# Mutating a nanobody against a carboxypeptidase regulatory-like domain

The target is a carboxypeptidase regulatory-like domain-containing protein from Planctomycetia.

Target sequence: MTHLRTLAAGLALAAAGCGSGPVPVSGTVTRNGDPLPAGYVTFEPDPAAGTTGPGATAPVQNGAFALPPDHAVAPGKYLVRIGPPMLGSGSDKALAATAFKPWETTAEVPPGGGTLAFDVPAKP

Starting nanobody, numbered sequentially along the chain: QVQLQESGGGLVQAGGSLRLSCAASGSISDYYIYTWYRQAPGKQREWVATMGKHGRTGYASSVEGRFTLSRDNAKNTVYLQMNSLKPEDTAVYYCNLARSQEGYWGQGTQVTVSS

Every structure and outcome here comes from computation, and none from an assay.

## CDR2 and the target loop around D34

We begin with I33T+G52Y+K53R, which is probably a far worse binder than its parent, the starting design. In the parent, CDR1's I33 rests against target T30 and D119. In CDR2, G52 grazes target G33, D34 and P35, while K53 makes backbone hydrogen bonds to that same loop. The variant has no reliable bound structure. A tyrosine may be too bulky so near the loop, but we cannot separate the mutations.

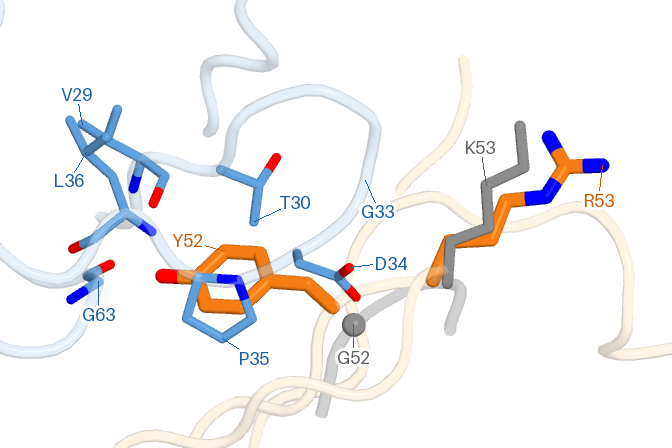
G52Y and K53R are laid onto the parent's pose near target G33, D34 and P35, with old side chains gray, new ones orange and target residues blue. Dashes in these pictures mark polar contacts in a single prediction; the text counts only contacts that most of the models share.

G52L on its own likely disfavors complex formation strongly, and again no dependable pose emerges. Glycine has no side chain, so it lets two backbones come close. I infer that leucine takes up space that CDR2 needs to approach target G33 through P35.

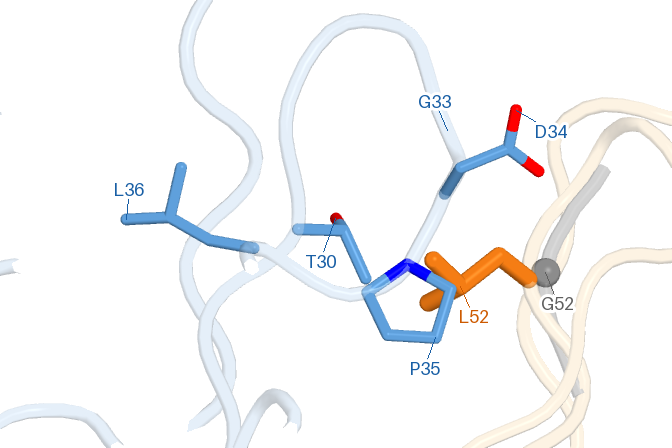
G52L is overlaid on the parent's pose beside target G33, D34 and P35.

The T50V+G52H variant's predicted affinity drops sharply. Binder T50 sits against target P35, and valine keeps its shape while removing its hydroxyl. Histidine adds a whole ring at 52. The docking becomes uncertain, and the leucine result makes position 52 my main suspect.

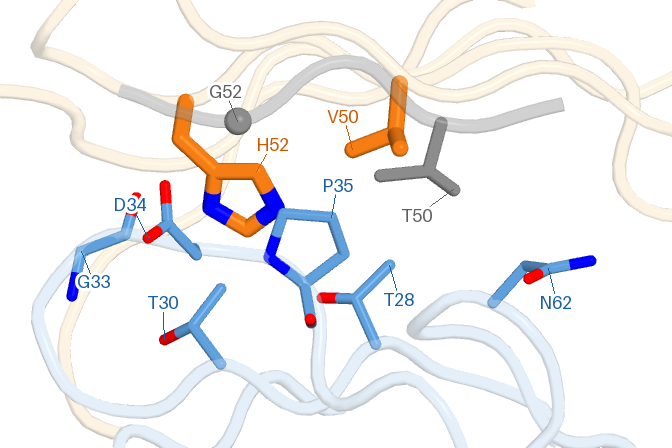
T50V and G52H appear with target T28, G33, D34 and P35.

## CDR3 at the target strands, and CDR2 at the loop

As for S100G, it is predicted to bind more tightly than the parent. Serine at this CDR3 position brushes target A117, F118 and D119, and glycine keeps only the light contact with A117 and D119. No new contact explains the gain, though a more flexible backbone might help CDR3 settle against the strand. We carry S100G forward as the new parent.

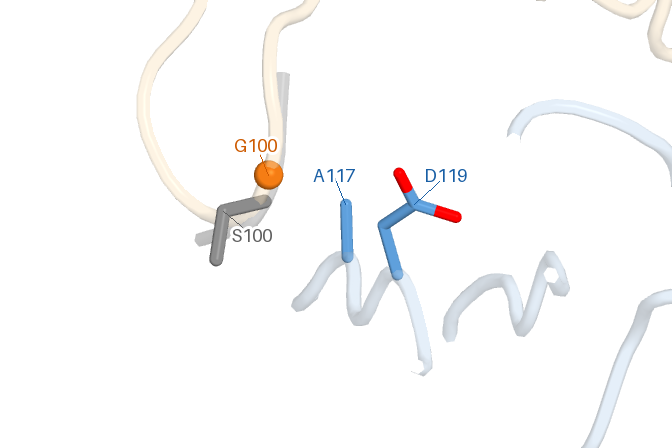
S100G is shown beside target A117 and D119.

The affinity of T35D+G52D+Y59H is estimated to be far below the parent's. Each original residue lies just within reach of the target: binder T35 near T28, G52 near the D34 loop, and Y59 near N62. The variant cannot be placed reliably. Aspartate at 52 could both crowd the loop and repel target D34, although the other mutations may contribute.

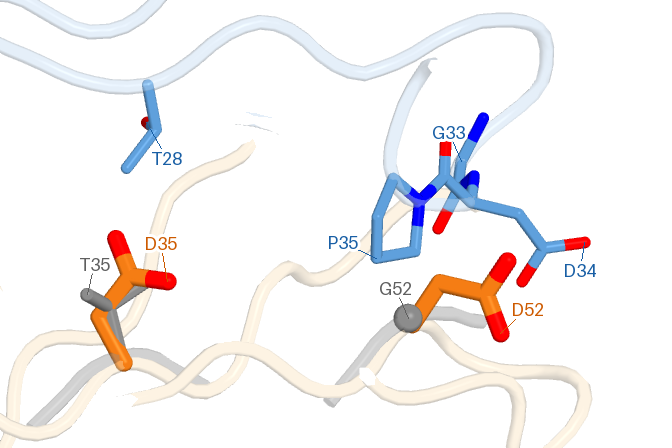
T35D and G52D are set on the parent's pose with target T28, G33, D34 and P35.

When you put H54R+G100N+G103E into the binder, predicted affinity falls steeply. In the parent, CDR2's H54 hydrogen-bonds to target D34, G100 skims target A117 and D119, and G103 in CDR3 has no lasting contact. Asparagine restores a side chain where removing one helped, and glutamate adds negative charge to a loop that lies near acidic D119. With no trustworthy pose, we cannot say which mutation matters.

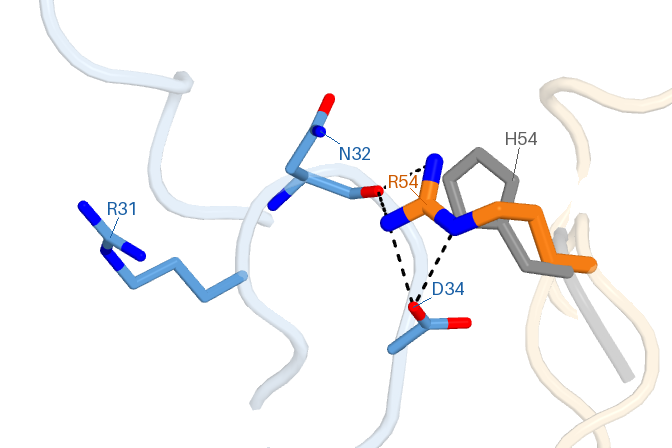
H54R is drawn with target R31, N32 and D34.

Next comes G52S, probably a much worse binder. Serine is small and polar, yet the light contact with the target loop again gives way to uncertain docking. So the trouble at 52 seems to go beyond bulk or charge. There may be no room for a side chain, or CDR2 may need a backbone shape that favors glycine.

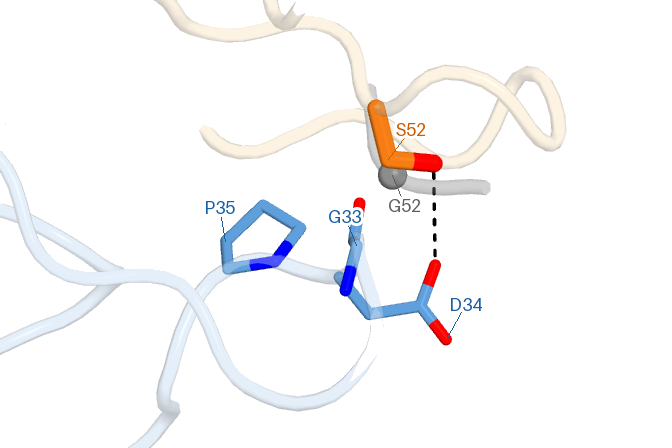
G52S is shown next to target G33, D34 and P35.

K53R likely leaves complex formation about as it is. Like lysine, arginine lies against target G33 and makes backbone hydrogen bonds with G33 and D34. Those bonds can plausibly survive a swap between two long, positive side chains. The parent keeps its lysine.

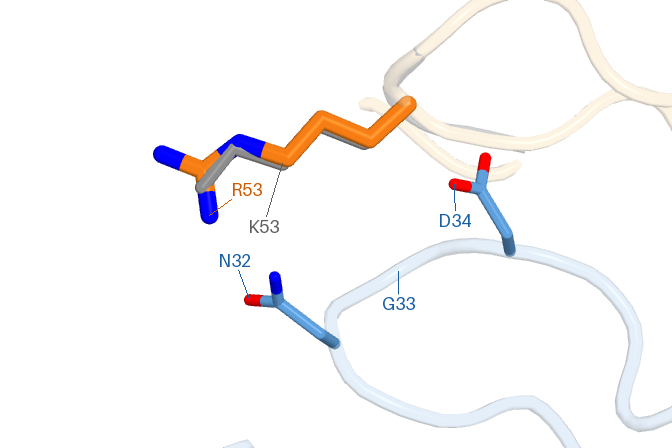
K53R appears alongside target N32, G33 and D34.

## Contacts around target P35, N62 and T105

The modelled affinity of Y32W+T50A+G58K decreases greatly. In the parent, CDR1's Y32 grazes target G33 and D119, T50 leans on target P35, and CDR2's G58 just reaches P35 and N62. The variant enlarges the side chains at 32 and 58 and trims the one at 50. Crowding or lost packing could be responsible, but the pose is too uncertain to tell.

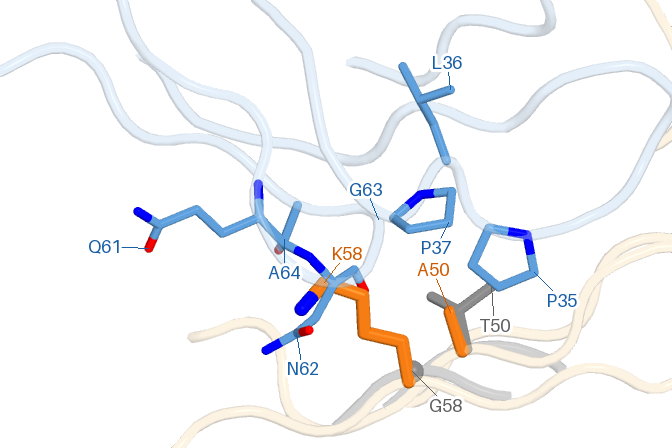
T50A and G58K are placed on the parent's pose near target P35, N62 and A64.

Turning to Q101Y, we expect it to bind far more loosely. In CDR3, Q101 hydrogen-bonds to target T105 and the backbone of T106 while lying against F118. Tyrosine lacks the amide, and its rigid ring is unlikely to reproduce that geometry. No convincing complex is predicted, which suggests that this glutamine is an anchor.

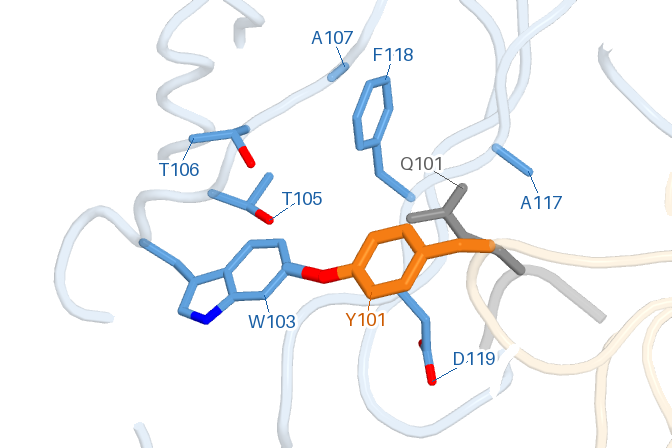
Q101Y is shown among target T105, T106, A107 and F118.

For G58L+G100S, estimated affinity is much lower than the parent's. Leucine turns a glancing contact with target P35 and N62 into real packing, but binder K53 and H54 lose their backbone hydrogen bonds to target D34. The restored S100 only brushes target A117. Undoing S100G probably costs something, and leucine may also lever CDR2 away from the loop. Added packing is no guarantee of a better design.

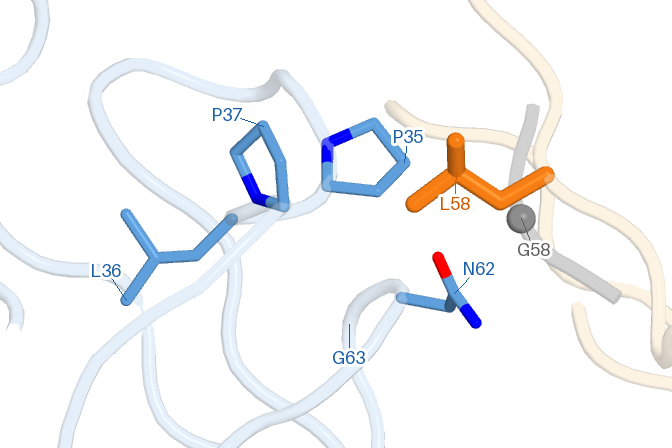
G58L is drawn with target P35, L36, P37 and N62.

## CDR2 between target N32 and D119

With G52I+G55E in the binder, computed affinity falls a long way and the docking is unresolved. Both glycines lie close to target D34. Isoleucine brings a branched side chain to a position where even serine fares badly, and glutamate puts like charge near the aspartate. The mutation at 52 could be enough by itself, so we learn little about 55.

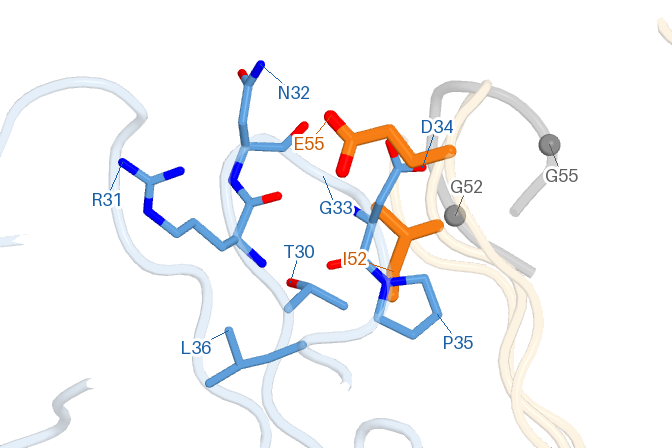
G52I and G55E are superimposed on the parent's pose along target N32, G33, D34 and P35.

K53W is probably a far worse binder. The parent's lysine rests on target G33 and makes backbone hydrogen bonds to the loop, whereas the variant finds no settled pose. Since arginine is tolerated, I infer that this site suits a flexible, positive side chain and cannot easily house a broad, rigid ring.

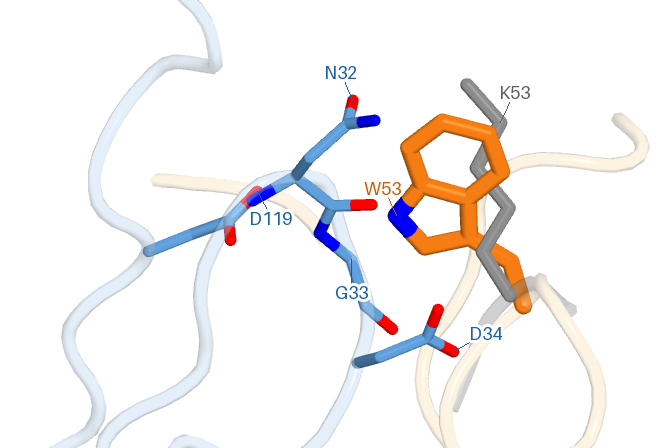
K53W is laid onto the parent's pose near target G33, D34 and D119.

Y32S+K53R+T57A likely favors complex formation. Serine at binder position 32 gives up tyrosine's faint contacts with target G33 and D119. R53 keeps its backbone bonds and now forms a salt bridge with D119, while A57 in CDR2 grazes target P35 much as threonine does. Elsewhere, binder R45 gains a hydrogen bond to target T115, H54 gains one to the backbone of target N32, and Q101 meets target A107.

Removing the tyrosine may open arginine's path to D119, but this variant does not isolate a cause. All three mutations pass into the new parent.

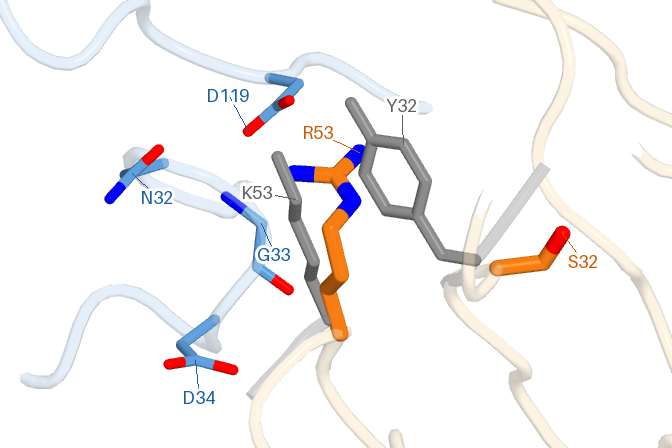
Y32S and K53R are shown with target N32, G33, D34 and D119, the old binder overlaid on the new pose.

The R53K variant's predicted affinity is maintained. Lysine preserves the backbone bonds to target G33 and D34, while the D119 salt bridge disappears, as does binder R45's hydrogen bond to target T115. So the salt bridge appears dispensable, and the previous gain more likely comes from Y32S, T57A or both. The parent retains R53.

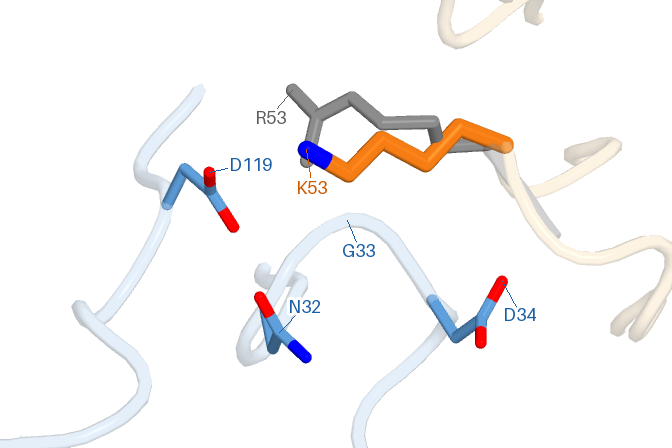
R53K appears beside target N32, G33, D34 and D119.

## The T115 strand and the D34–P35 loop

H54R+G103L is predicted to bind more tightly than the parent. Histidine's hydrogen bonds to target N32 and D34 are replaced by arginine's salt bridge with D34 and a backbone hydrogen bond with G33. Leucine, where glycine has no steady contact, lies across target T115, L116 and A117, a stretch of strand that plausibly suits a nonpolar side chain.

The pose shifts as well. Binder S32 now meets target D119, I33 trades target G33 for A117, T50 moves from target P35 to T28, and R45 loses its bond to T115. We cannot divide the credit, but H54R is evidently acceptable here, which points toward G100N or G103E in its earlier, poorly scoring combination. This variant becomes the parent.

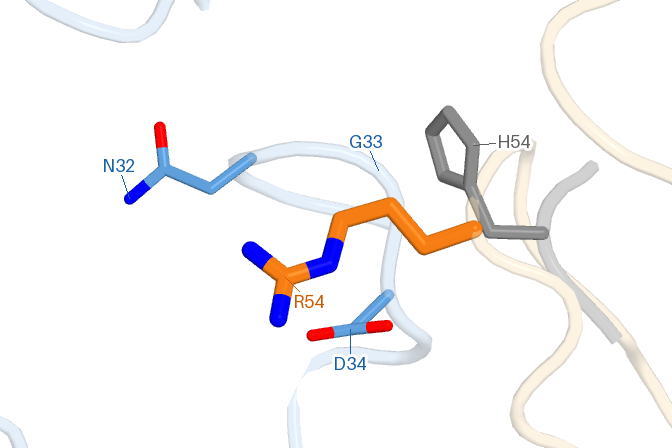
H54R is shown with target N32, G33 and D34.

The affinity of M51F+A57Y, both in CDR2, is estimated to be lower than the parent's. Phenylalanine loses methionine's slight contact with target P35, and tyrosine gets no more from that proline than alanine does. The pose shifts again: binder I33 returns from target A117 to G33, T50 returns from T28 to P35, and S32 leaves D119. Binder R53 gains a hydrogen bond to the backbone of target N32, apparently too little to compensate. The rings may nudge CDR2 out of its better placement, and we keep the parent.

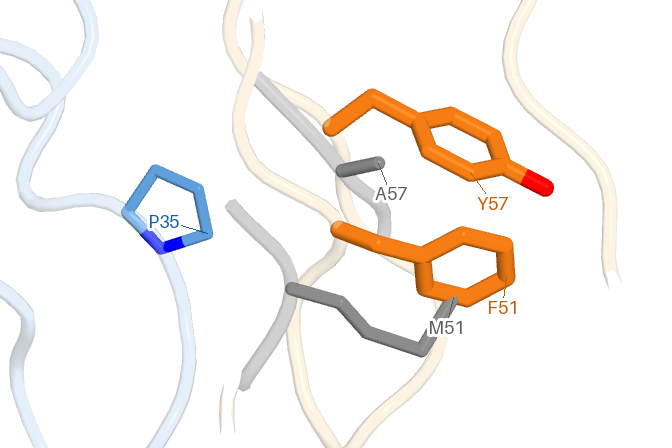
M51F and A57Y are drawn near target P35.

## What this target wants from a binder

The best design overall carries Y32S+K53R+H54R+T57A+S100G+G103L. It is predicted to bind far better than the starting nanobody, and its modelled interface is a confident one.

Final sequence: QVQLQESGGGLVQAGGSLRLSCAASGSISDYSIYTWYRQAPGKQREWVATMGRRGRAGYASSVEGRFTLSRDNAKNTVYLQMNSLKPEDTAVYYCNLARGQELYWGQGTQVTVSS

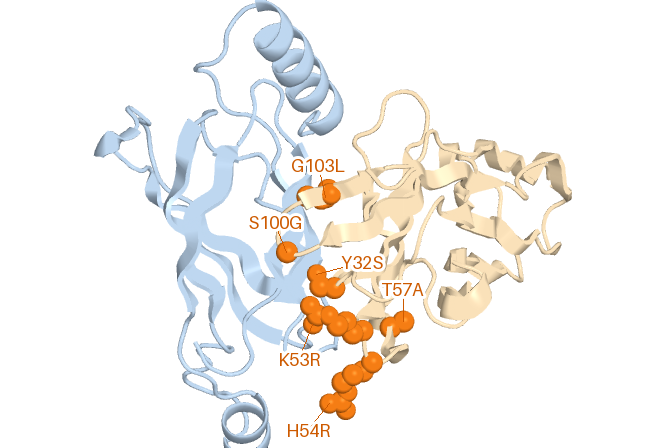
The whole final complex shows the target in pale blue, the binder in pale orange and the side chains that differ from the start as orange spheres.

At the target loop around G33 and D34, the predictions favor a close approach by CDR2, with glycine at binder position 52 and either lysine or arginine at 53. Arginine at 54 pairs with the acidic D34, and binder R56 lies against that same residue.

Along the target strands, they favor glycine at binder position 100 and glutamine at 101, whose amide suits target T105 and T106. Leucine at 103 covers target T115 through A117, though its benefit is seen only together with R54. Small residues at binder positions 32 and 57 are likewise favored as a pair.

Binder I33 and T50 rest on target T28, with I33 also reaching T30 and A117. From the framework, Y37 and W105 lie against target T115, and W47 against N62 and A64. None of these binder positions is tested alone.

The predictions argue most clearly against replacing binder G52, and against tryptophan at 53 or tyrosine at 101. More tentatively, since the evidence comes from combinations, they discourage bulk at 51, 57 and 58, and new negative charge near target D34 or D119.